# Fitting a minibinder to an HTH hxlR-type domain-containing protein

A phenylalanine stood out in the largely polar binding site of the target, an HTH hxlR-type domain-containing protein. It sat on a helix, in a site shared with serines, basic side chains and a loop bearing proline and valine.

Target sequence: MSTEPIPISRLDGSHERTQRLLIEVADVLGHKWHPVILTQLLNGEPHTFSELGAAIDDVSNKMLSDSLSTLESEGLVDREVVSEKPVRVRYTLTRRGRELESVLDPMLRWGREHLAGDVVDRPREPAGPRLPGRPGGEEVADE

Starting minibinder, 81 residues: SRKEAAREILAELRRYEGTNDFPSARAEEILDELMALWADDPDSAEAVDGVEADFYYEGSNKDYVTADFLRNFIALVEELL

Structure prediction before any mutation:
Amino acid sequence: MSTEPIPISRLDGSHERTQRLLIEVADVLGHKWHPVILTQLLNGEPHTFSELGAAIDDVSNKMLSDSLSTLESEGLVDREVVSEKPVRVRYTLTRRGRELESVLDPMLRWGREHLAGDVVDRPREPAGPRLPGRPGGEEVADE
Amino acid sequence: SRKEAAREILAELRRYEGTNDFPSARAEEILDELMALWADDPDSAEAVDGVEADFYYEGSNKDYVTADFLRNFIALVEELL
């Protein structure tokens, strides 16, 4: 038997410590753009600000910058200043940020299994308003 | 031409050099213009990108950019010329 972590199904999810940990994880991953930015950086290549903005549909420059700053402050993203006159910057994942791949992969796999079918089967609108969440019973039924 | 636009931009920025009085809204407009004007030159576009990233990182919520930011902005425009 390998020494695997205790599965979350065996933890008391009502315990105050477990709840605090989940809240802390949600503070990192629960912002709309954080998992998307982290996923873009997982290929290991440095990215410029504009490259990230172009790769992520509908993110504004302010939202992108705020998200990158938060991810940097959490120790997940490195912002490298590669020259100063004029300033040039590149973004990469830290080691700690790269370790989130093991969290993001199952999240994306679950989304592909339960959410992508609804997205693919729905008519595409010109403005592309596709919701990122799973179609809820009420919301999906109404759309 | 784009170089004529950049020379006028440089003159505008230099009037505020060393101050904290250059309006952020105007800096943002200029950055958007420079990115559009130099979109076809990858090295220049990266330089504009770096200053744009710095603009949003350091003080997008302020009415005026810092003197340090303005110095870097001036350096960008000098490089484009």
């Amino acid at each position: 038997m390998s020494t695997e972590p205790i599965p979350i199904s065996r933890l008391d999810g009502s315990h105050e410590r477990t709840q605090r940990l989940l809240i802390e994880v949600a503070d990192v991953l629960g912002h709309k753009w954080h998992p998307v930015i982290l996923t873009q950086l997982l290929n290991g290549e440095p990215h410029t600000f504009s490259e990230l903005g172009a790769a992520i549909d509908d993110v504004s420059n302010k939202m992108l910058s705020d998200s990158l700053s938060t991810l940097e402050s959490e120790g997940l993203v490195d912002r490298e200043v590669v020259s100063e006159k004029p300033v040039r910057v590149r973004y990469t994942l830290t080691r700690r940020g790269r370790e989130l791949e093991s969290v993001l992969d199952p999240m994306l796999r679950w989304g592909r299994e339960h959410l992508a079918g609804d997205v693919v089967d729905r008519p595409r609108e010109p403005a592309g308003p596709r919701l990122p969440g799973r179609p809820g019973g009420e919301e999906v039924a109404d759309e | 031409s784009r170089k004529e636009a950049a020379r006028e931009i440089l003159a505008e920025l230099r009037r505020y050099e060393g101050t904290n009085d250059f309006p952020s809204a105007r800096a943002e407009e200029i950055l958007d213009e420079l990115m559009a004007l130099w979109a076809d030159d990858p090295d220049s576009a990266e330089a504009v990108d770096g200053v744009e990233a710095d603009f949003y990182y350091e003080g997008s919520n302020k009415d005026y950019v810092t003197a340090d930011f303005l110095r870097n902005f001036i350096a960008l425009v000098e490089e484009l010329l």

All structures and binding outcomes described here were predicted by computation rather than measured.

Binder helix 3 lay against that phenylalanine, target F49, while helix 4 met the target loop at K85 and P86. A script made each variant by replacing residues in the working design, the highest-ranking sequence up to that point.

## 1. Y57R

The replacement Y57R, in helix 3, improved predicted binding. The tyrosine had rested against target S69 and R79 and hydrogen-bonded to E72. Arginine kept the backbone hydrogen bond to target S65 and formed a salt bridge with E72. That pairing apparently outweighed the cost of approaching the positive charge of target R79. Y57R entered the working design.

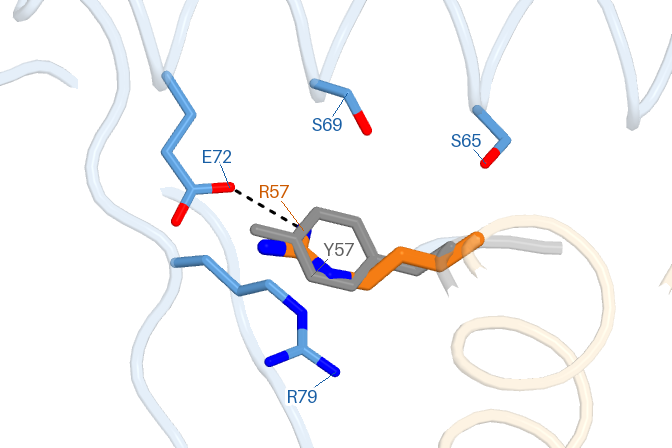
Y57R, with the old side chain gray, the new one orange, and target S65, S69, E72 and R79 blue. These views use one predicted model apiece and draw its polar contacts as dashes; the text goes by what most predictions agree on, which may be fewer bonds.

## 2. D54Y and L76Q

With D54Y in helix 3 and L76Q in helix 4, the variant ranked far lower. The aspartate had paired with target R79, and the leucine had covered target P86. No reliable pose emerged, so lost charge, added bulk and a weakened nonpolar contact all remained possible causes. Neither replacement was kept.

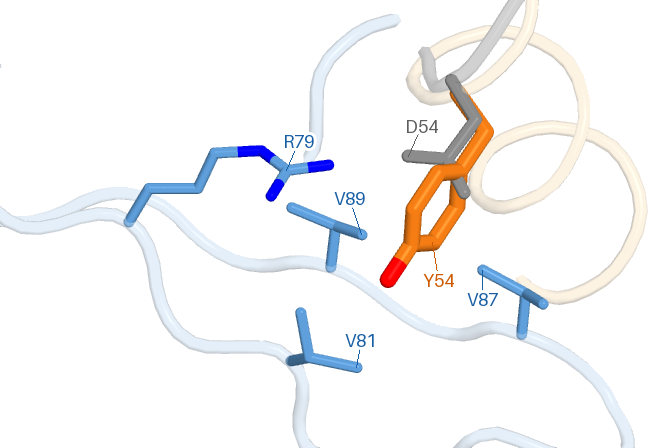
D54Y among target R79, V81, V87 and V89.

## 3. D43W and Y56E

Combining D43W and Y56E in helix 3 greatly reduced predicted binding. Tryptophan retained a backbone hydrogen bond to target R88 and added packing there. Glutamate still touched target F49 and N61, but the backbone bond to S65 disappeared. A carboxylate probably suited the phenylalanine less well than a ring had, although the two effects were not separated. Both replacements were dropped.

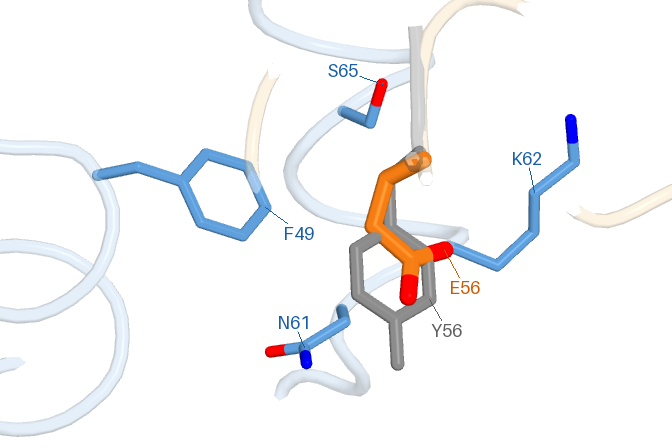
Y56E beside target F49, N61, K62 and S65.

## 4. E52K and D54L

The helix 3 pair E52K and D54L was computed to be unfavorable. Position 52 traded hydrogen bonds to target S50 and N61 for a salt bridge with D66. Position 54 lost its bridge to target R79 and only grazed V87. The binder shifted, also separating its E46 from target R90, and the new contacts apparently did not compensate. The working design stayed as it was.

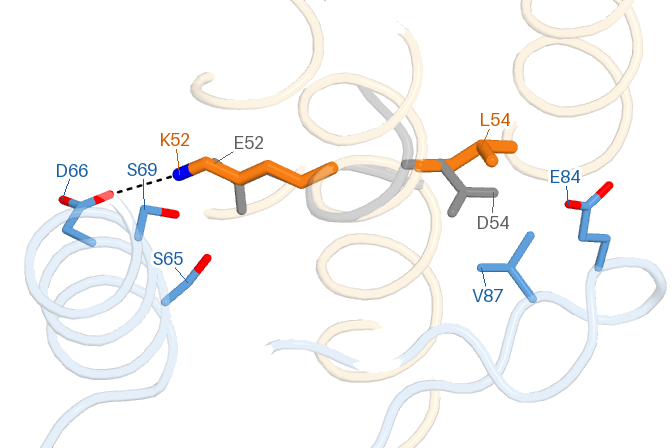
E52K and D54L near target S65, D66, S69, E84 and V87, with the old binder laid onto the new pose.

## 5. Y56N

On its own, Y56N in helix 3 ranked far lower and was discarded. Like tyrosine, asparagine touched target F49 and N61 and made the backbone bond to S65, although binder E52 lost its hydrogen bond to target S50. Such similar contacts hardly explained so large a drop. Possibly the broad aromatic ring buried surface that a small amide could not.

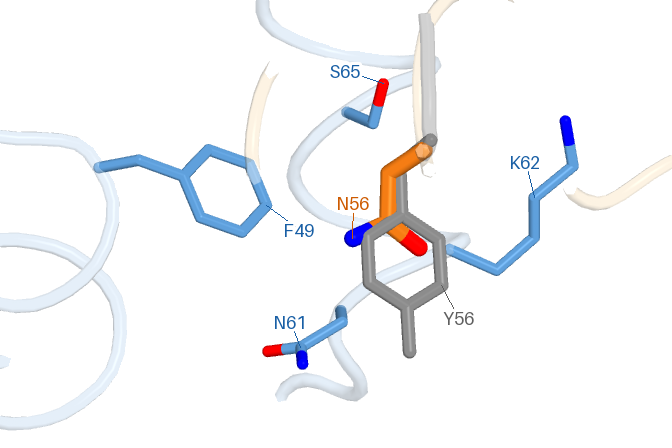
Y56N with target F49, N61, K62 and S65, the old binder superimposed on the new pose.

## 6. E52K and A53M

Predicted binding was sharply reduced by E52K with A53M, both in helix 3. Lysine gave up the glutamate's hydrogen bonds to target S50 and N61. Methionine reached beyond target F49, the alanine's partner, to R79 and V89, while binder D43 and Y56 lost their backbone bonds to the target. The longer side chain may have disturbed the seating of the helix. The pair was set aside.

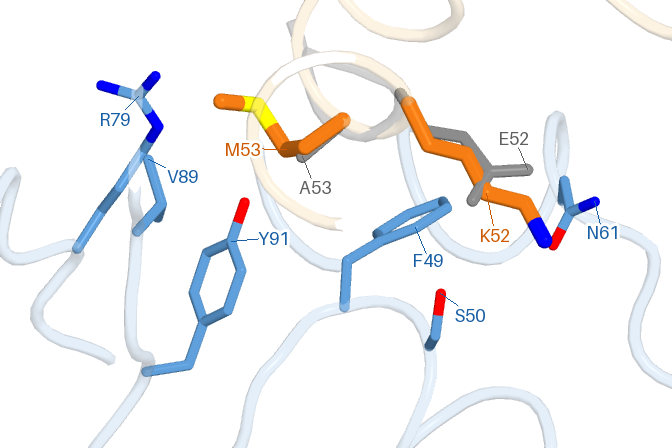
A53M and E52K amid target F49, S50, N61, R79, V89 and Y91.

## 7. R57N

R57N, in helix 3, was computed to be strongly unfavorable. Arginine had bridged to target E72 and lain along R79, whereas the variant could not be placed with confidence. Asparagine, short and neutral, presumably lacked the reach that had let both tyrosine and arginine engage those residues. The working design retained R57.

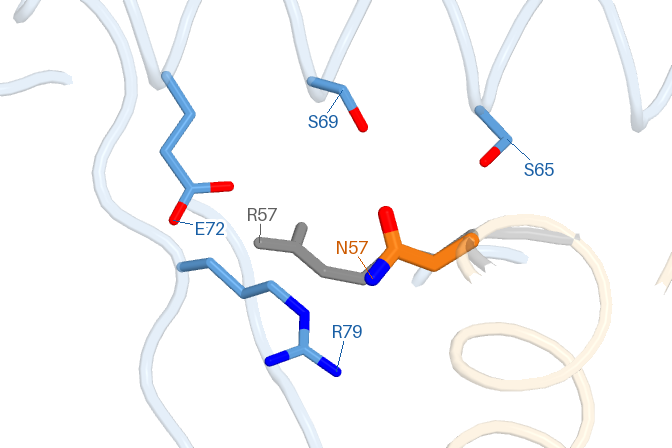
R57N near target S65, S69, E72 and R79, with the variant laid onto the earlier design's pose.

## 8. N61D and R71D

The variant carrying N61D in a binder loop and R71D in helix 4 ranked higher. Neither old residue had a persistent target contact in the working design. Binder D61 formed a salt bridge with target K62. Binder D71 found no steady partner, but its neighbor N72 gained packing and a hydrogen bond to the backbone of target V87. Extra negative charge plausibly suited this basic site, and both replacements were carried forward.

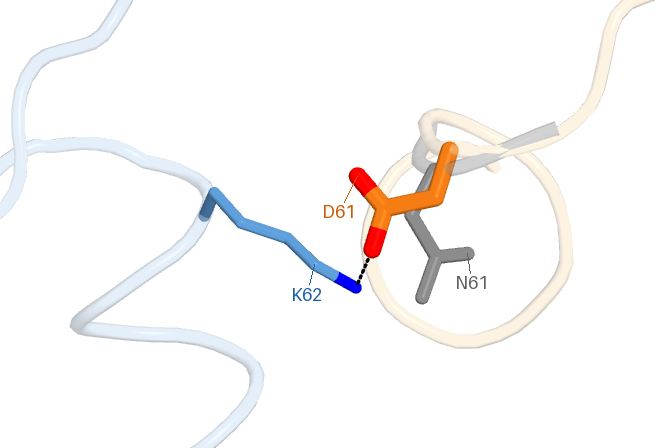
Binder replacement N61D beside target K62.

## 9. R57G and L76F

Together, R57G in helix 3 and L76F in helix 4 reduced predicted binding severely, leaving no dependable pose. Glycine removed the side chain that had paired with target E72, and it also tends to destabilize helices. Phenylalanine added bulk where leucine had met target P86. Either could have contributed, and neither was retained.

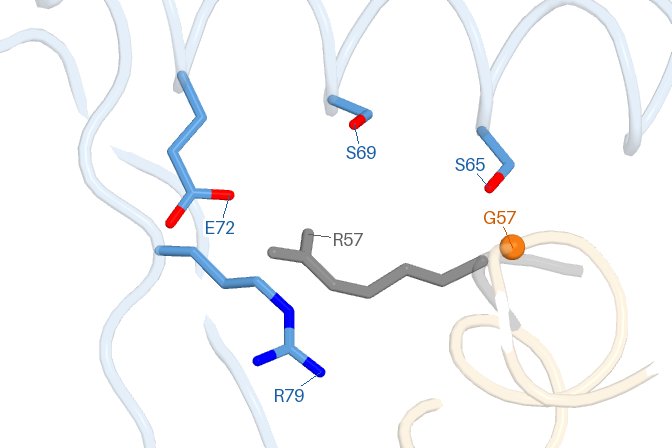
R57G with target S65, S69, E72 and R79.

## 10. E28R and Y56R

E28R in helix 2, paired with Y56R in helix 3, ranked much lower. Binder E28 had lacked a steady target partner, while Y56 had nestled against target F49, N61 and K62. The new arrangement was too uncertain to interpret. Losing the ring and bringing positive charge toward target K62 were plausible liabilities. The variant was dropped.

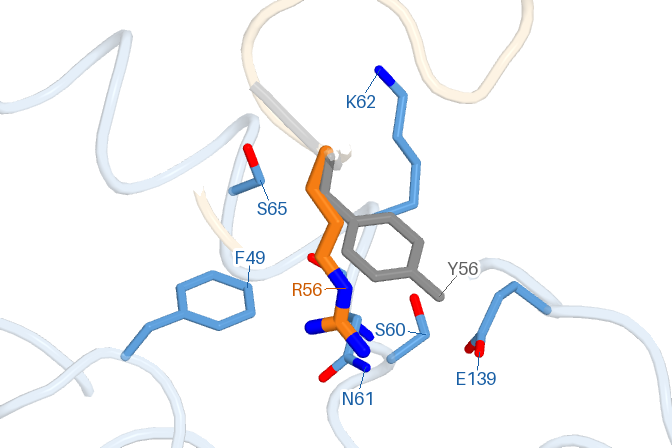
Y56R near target F49, N61, K62 and S65, with the variant superimposed on the earlier design's pose.

## 11. D32F and D54L

Predicted binding improved with D32F in helix 2 and D54L in helix 3. Position 32, previously without a steady contact, now brushed target N61. Leucine surrendered the salt bridge to target R79 but stayed against V87, and binder N72 gained a hydrogen bond to the backbone of target E84. The bridge thus appeared dispensable here. D54L had also been part of the unfavorable variant 4, suggesting that its companions mattered. Both replacements joined the working design.

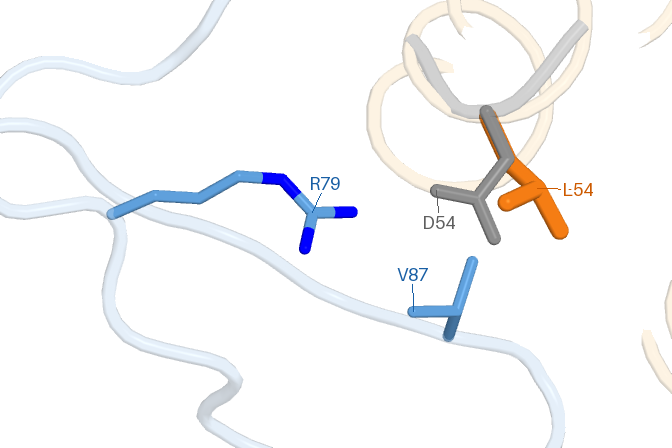
D54L alongside target R79 and V87.

## 12. L54F

The single helix 3 replacement L54F was computed to be highly unfavorable. Leucine had fitted against target V87, but phenylalanine yielded no trustworthy pose. As tyrosine had fared similarly in variant 2, a rigid aromatic ring was probably too bulky for this space. Leucine stayed.

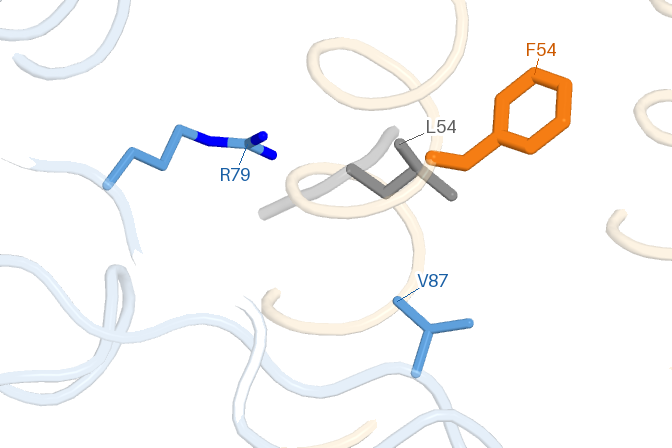
L54F next to target R79 and V87.

## 13. F32L and R57H

With F32L in helix 2 and R57H in helix 3, predicted binding was greatly reduced. Position 32 lost its light touch on target N61. Histidine lay against target V87, abandoning the arginine's contacts with S65, E72 and R79, and binder Y56 lost its backbone bond to target S65. Insufficient reach at position 57 again seemed a likely contributor. Neither replacement was adopted.

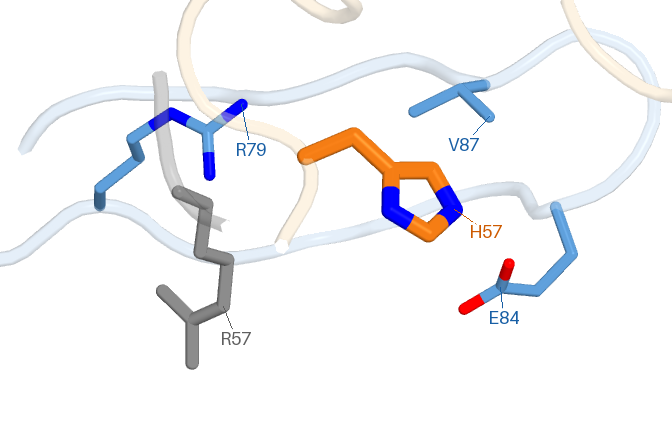
R57H with target R79, E84 and V87, the old binder laid onto the new pose.

## 14. N72V and A75E

The helix 4 replacements N72V and A75E ranked lower. Valine could not reproduce the asparagine's hydrogen bonds to the backbone of target E84 and V87. Glutamate merely skimmed target K85, where alanine had sat against both K85 and P86. Binder L76 also left target P86, and binder E79 lost its bridge to target R88, suggesting a wider loosening of helix 4. The working design was unchanged.

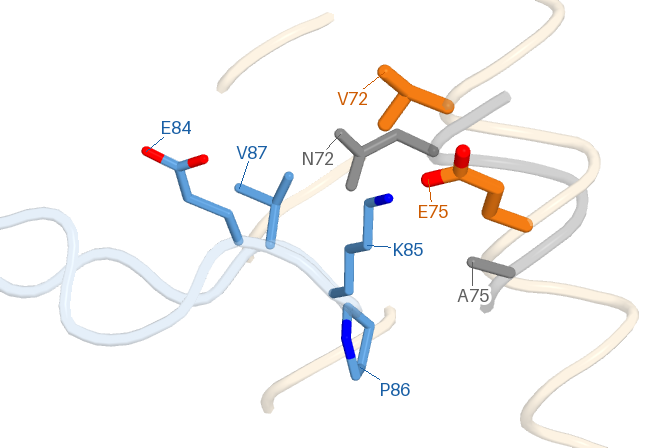
N72V and A75E along target E84, K85, P86 and V87.

## 15. D49K and E52L

D49K and E52L, both in helix 3, reduced predicted binding and were not kept. The aspartate had hydrogen-bonded to the backbone of target F49 and S50 and to the serine's side chain. Lysine only leaned on target S50, and leucine exchanged a hydrogen bond to target N61 for packing. A carboxylate can accept hydrogen bonds from backbone amides whereas lysine cannot, which may explain part of the loss.

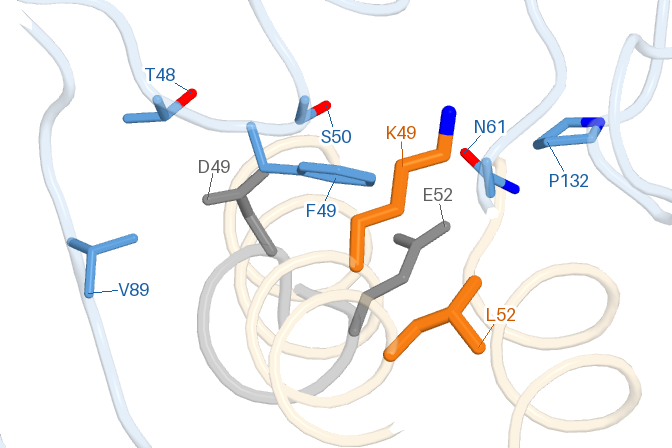
D49K and E52L near target T48, F49, S50 and N61.

## 16. A53W and A75L

The combination of A53W in helix 3 and A75L in helix 4 ranked far lower. Tryptophan extended past target F49 to R79, V87, V89 and Y91, hydrogen-bonding to the last. Leucine kept target K85 but lost P86. Meanwhile, binder R57 lost its backbone bond to target S65 and its packing against R79. The added bulk seemed to displace more useful interactions, and both alanines remained.

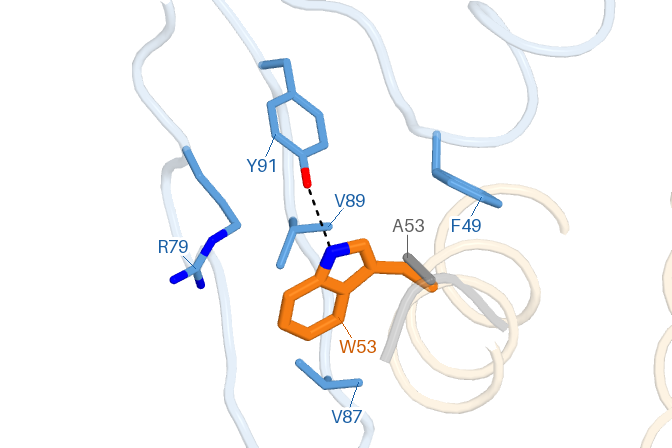
A53W among target F49, R79, V87, V89 and Y91.

## 17. E52L and L54Q

In helix 3, E52L with L54Q was computed to be favorable. Position 52 gave up its hydrogen bond to target N61 for glancing contacts with F49, S50 and N61. Glutamine preserved the packing against target V87 and added a hydrogen bond to R79, plausibly satisfying a nonpolar and a charged neighbor at once. Binder D71 also gained a salt bridge with target K85. Both replacements were kept, their separate contributions unresolved.

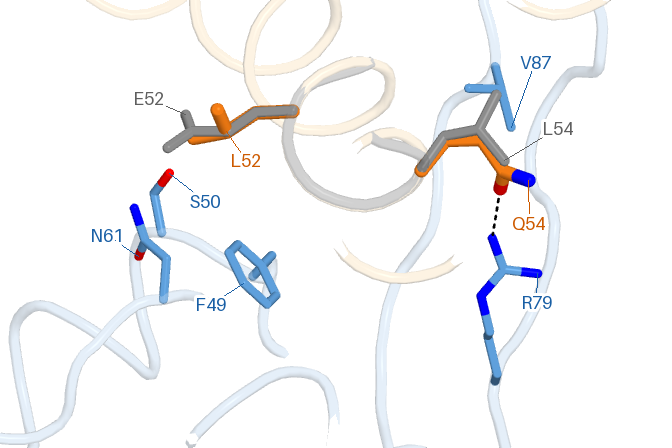
E52L and L54Q with target F49, S50, N61, R79 and V87.

## What the predictions favored

Variant 17 was the best overall and ranked far higher than the start. It carried D32F, E52L, D54Q, Y57R, N61D and R71D, and its interface was predicted with confidence.

Final sequence: SRKEAAREILAELRRYEGTNDFPSARAEEILFELMALWADDPDSAEAVDGVLAQFYREGSDKDYVTADFLDNFIALVEELL

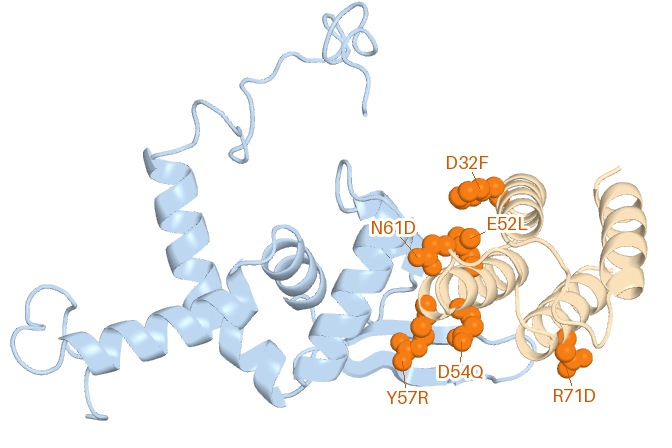
The final complex, with the target pale blue, the binder pale orange, and side chains differing from the start as orange spheres.

The predictions favored an interface built on binder helix 3, with tyrosine at 56 against target F49 and arginine at 57 reaching target E72. Single replacements supported both preferences. Evidence mostly from pairs pointed to aspartate at 49 for the target backbone, a small residue at 53, and a medium-sized, nonaromatic side chain such as glutamine or leucine at 54.

On helix 4, the favored arrangement had N72 hydrogen-bonding to the target loop, with A75 and L76 resting against it. Binder E46, D71 and E79 complemented target R90, K85 and R88, respectively. Binder F32, L52 and D61 arrived in favorable pairs but were not among the firm final contacts, so their roles remained uncertain.

The changes to avoid, as computed, were removing the ring at binder position 56, shortening 57 and placing an aromatic residue at 54. Less certainly, the predictions also disfavored bulk at 53, lysine at 49 or 52, and loss of the amide at 72.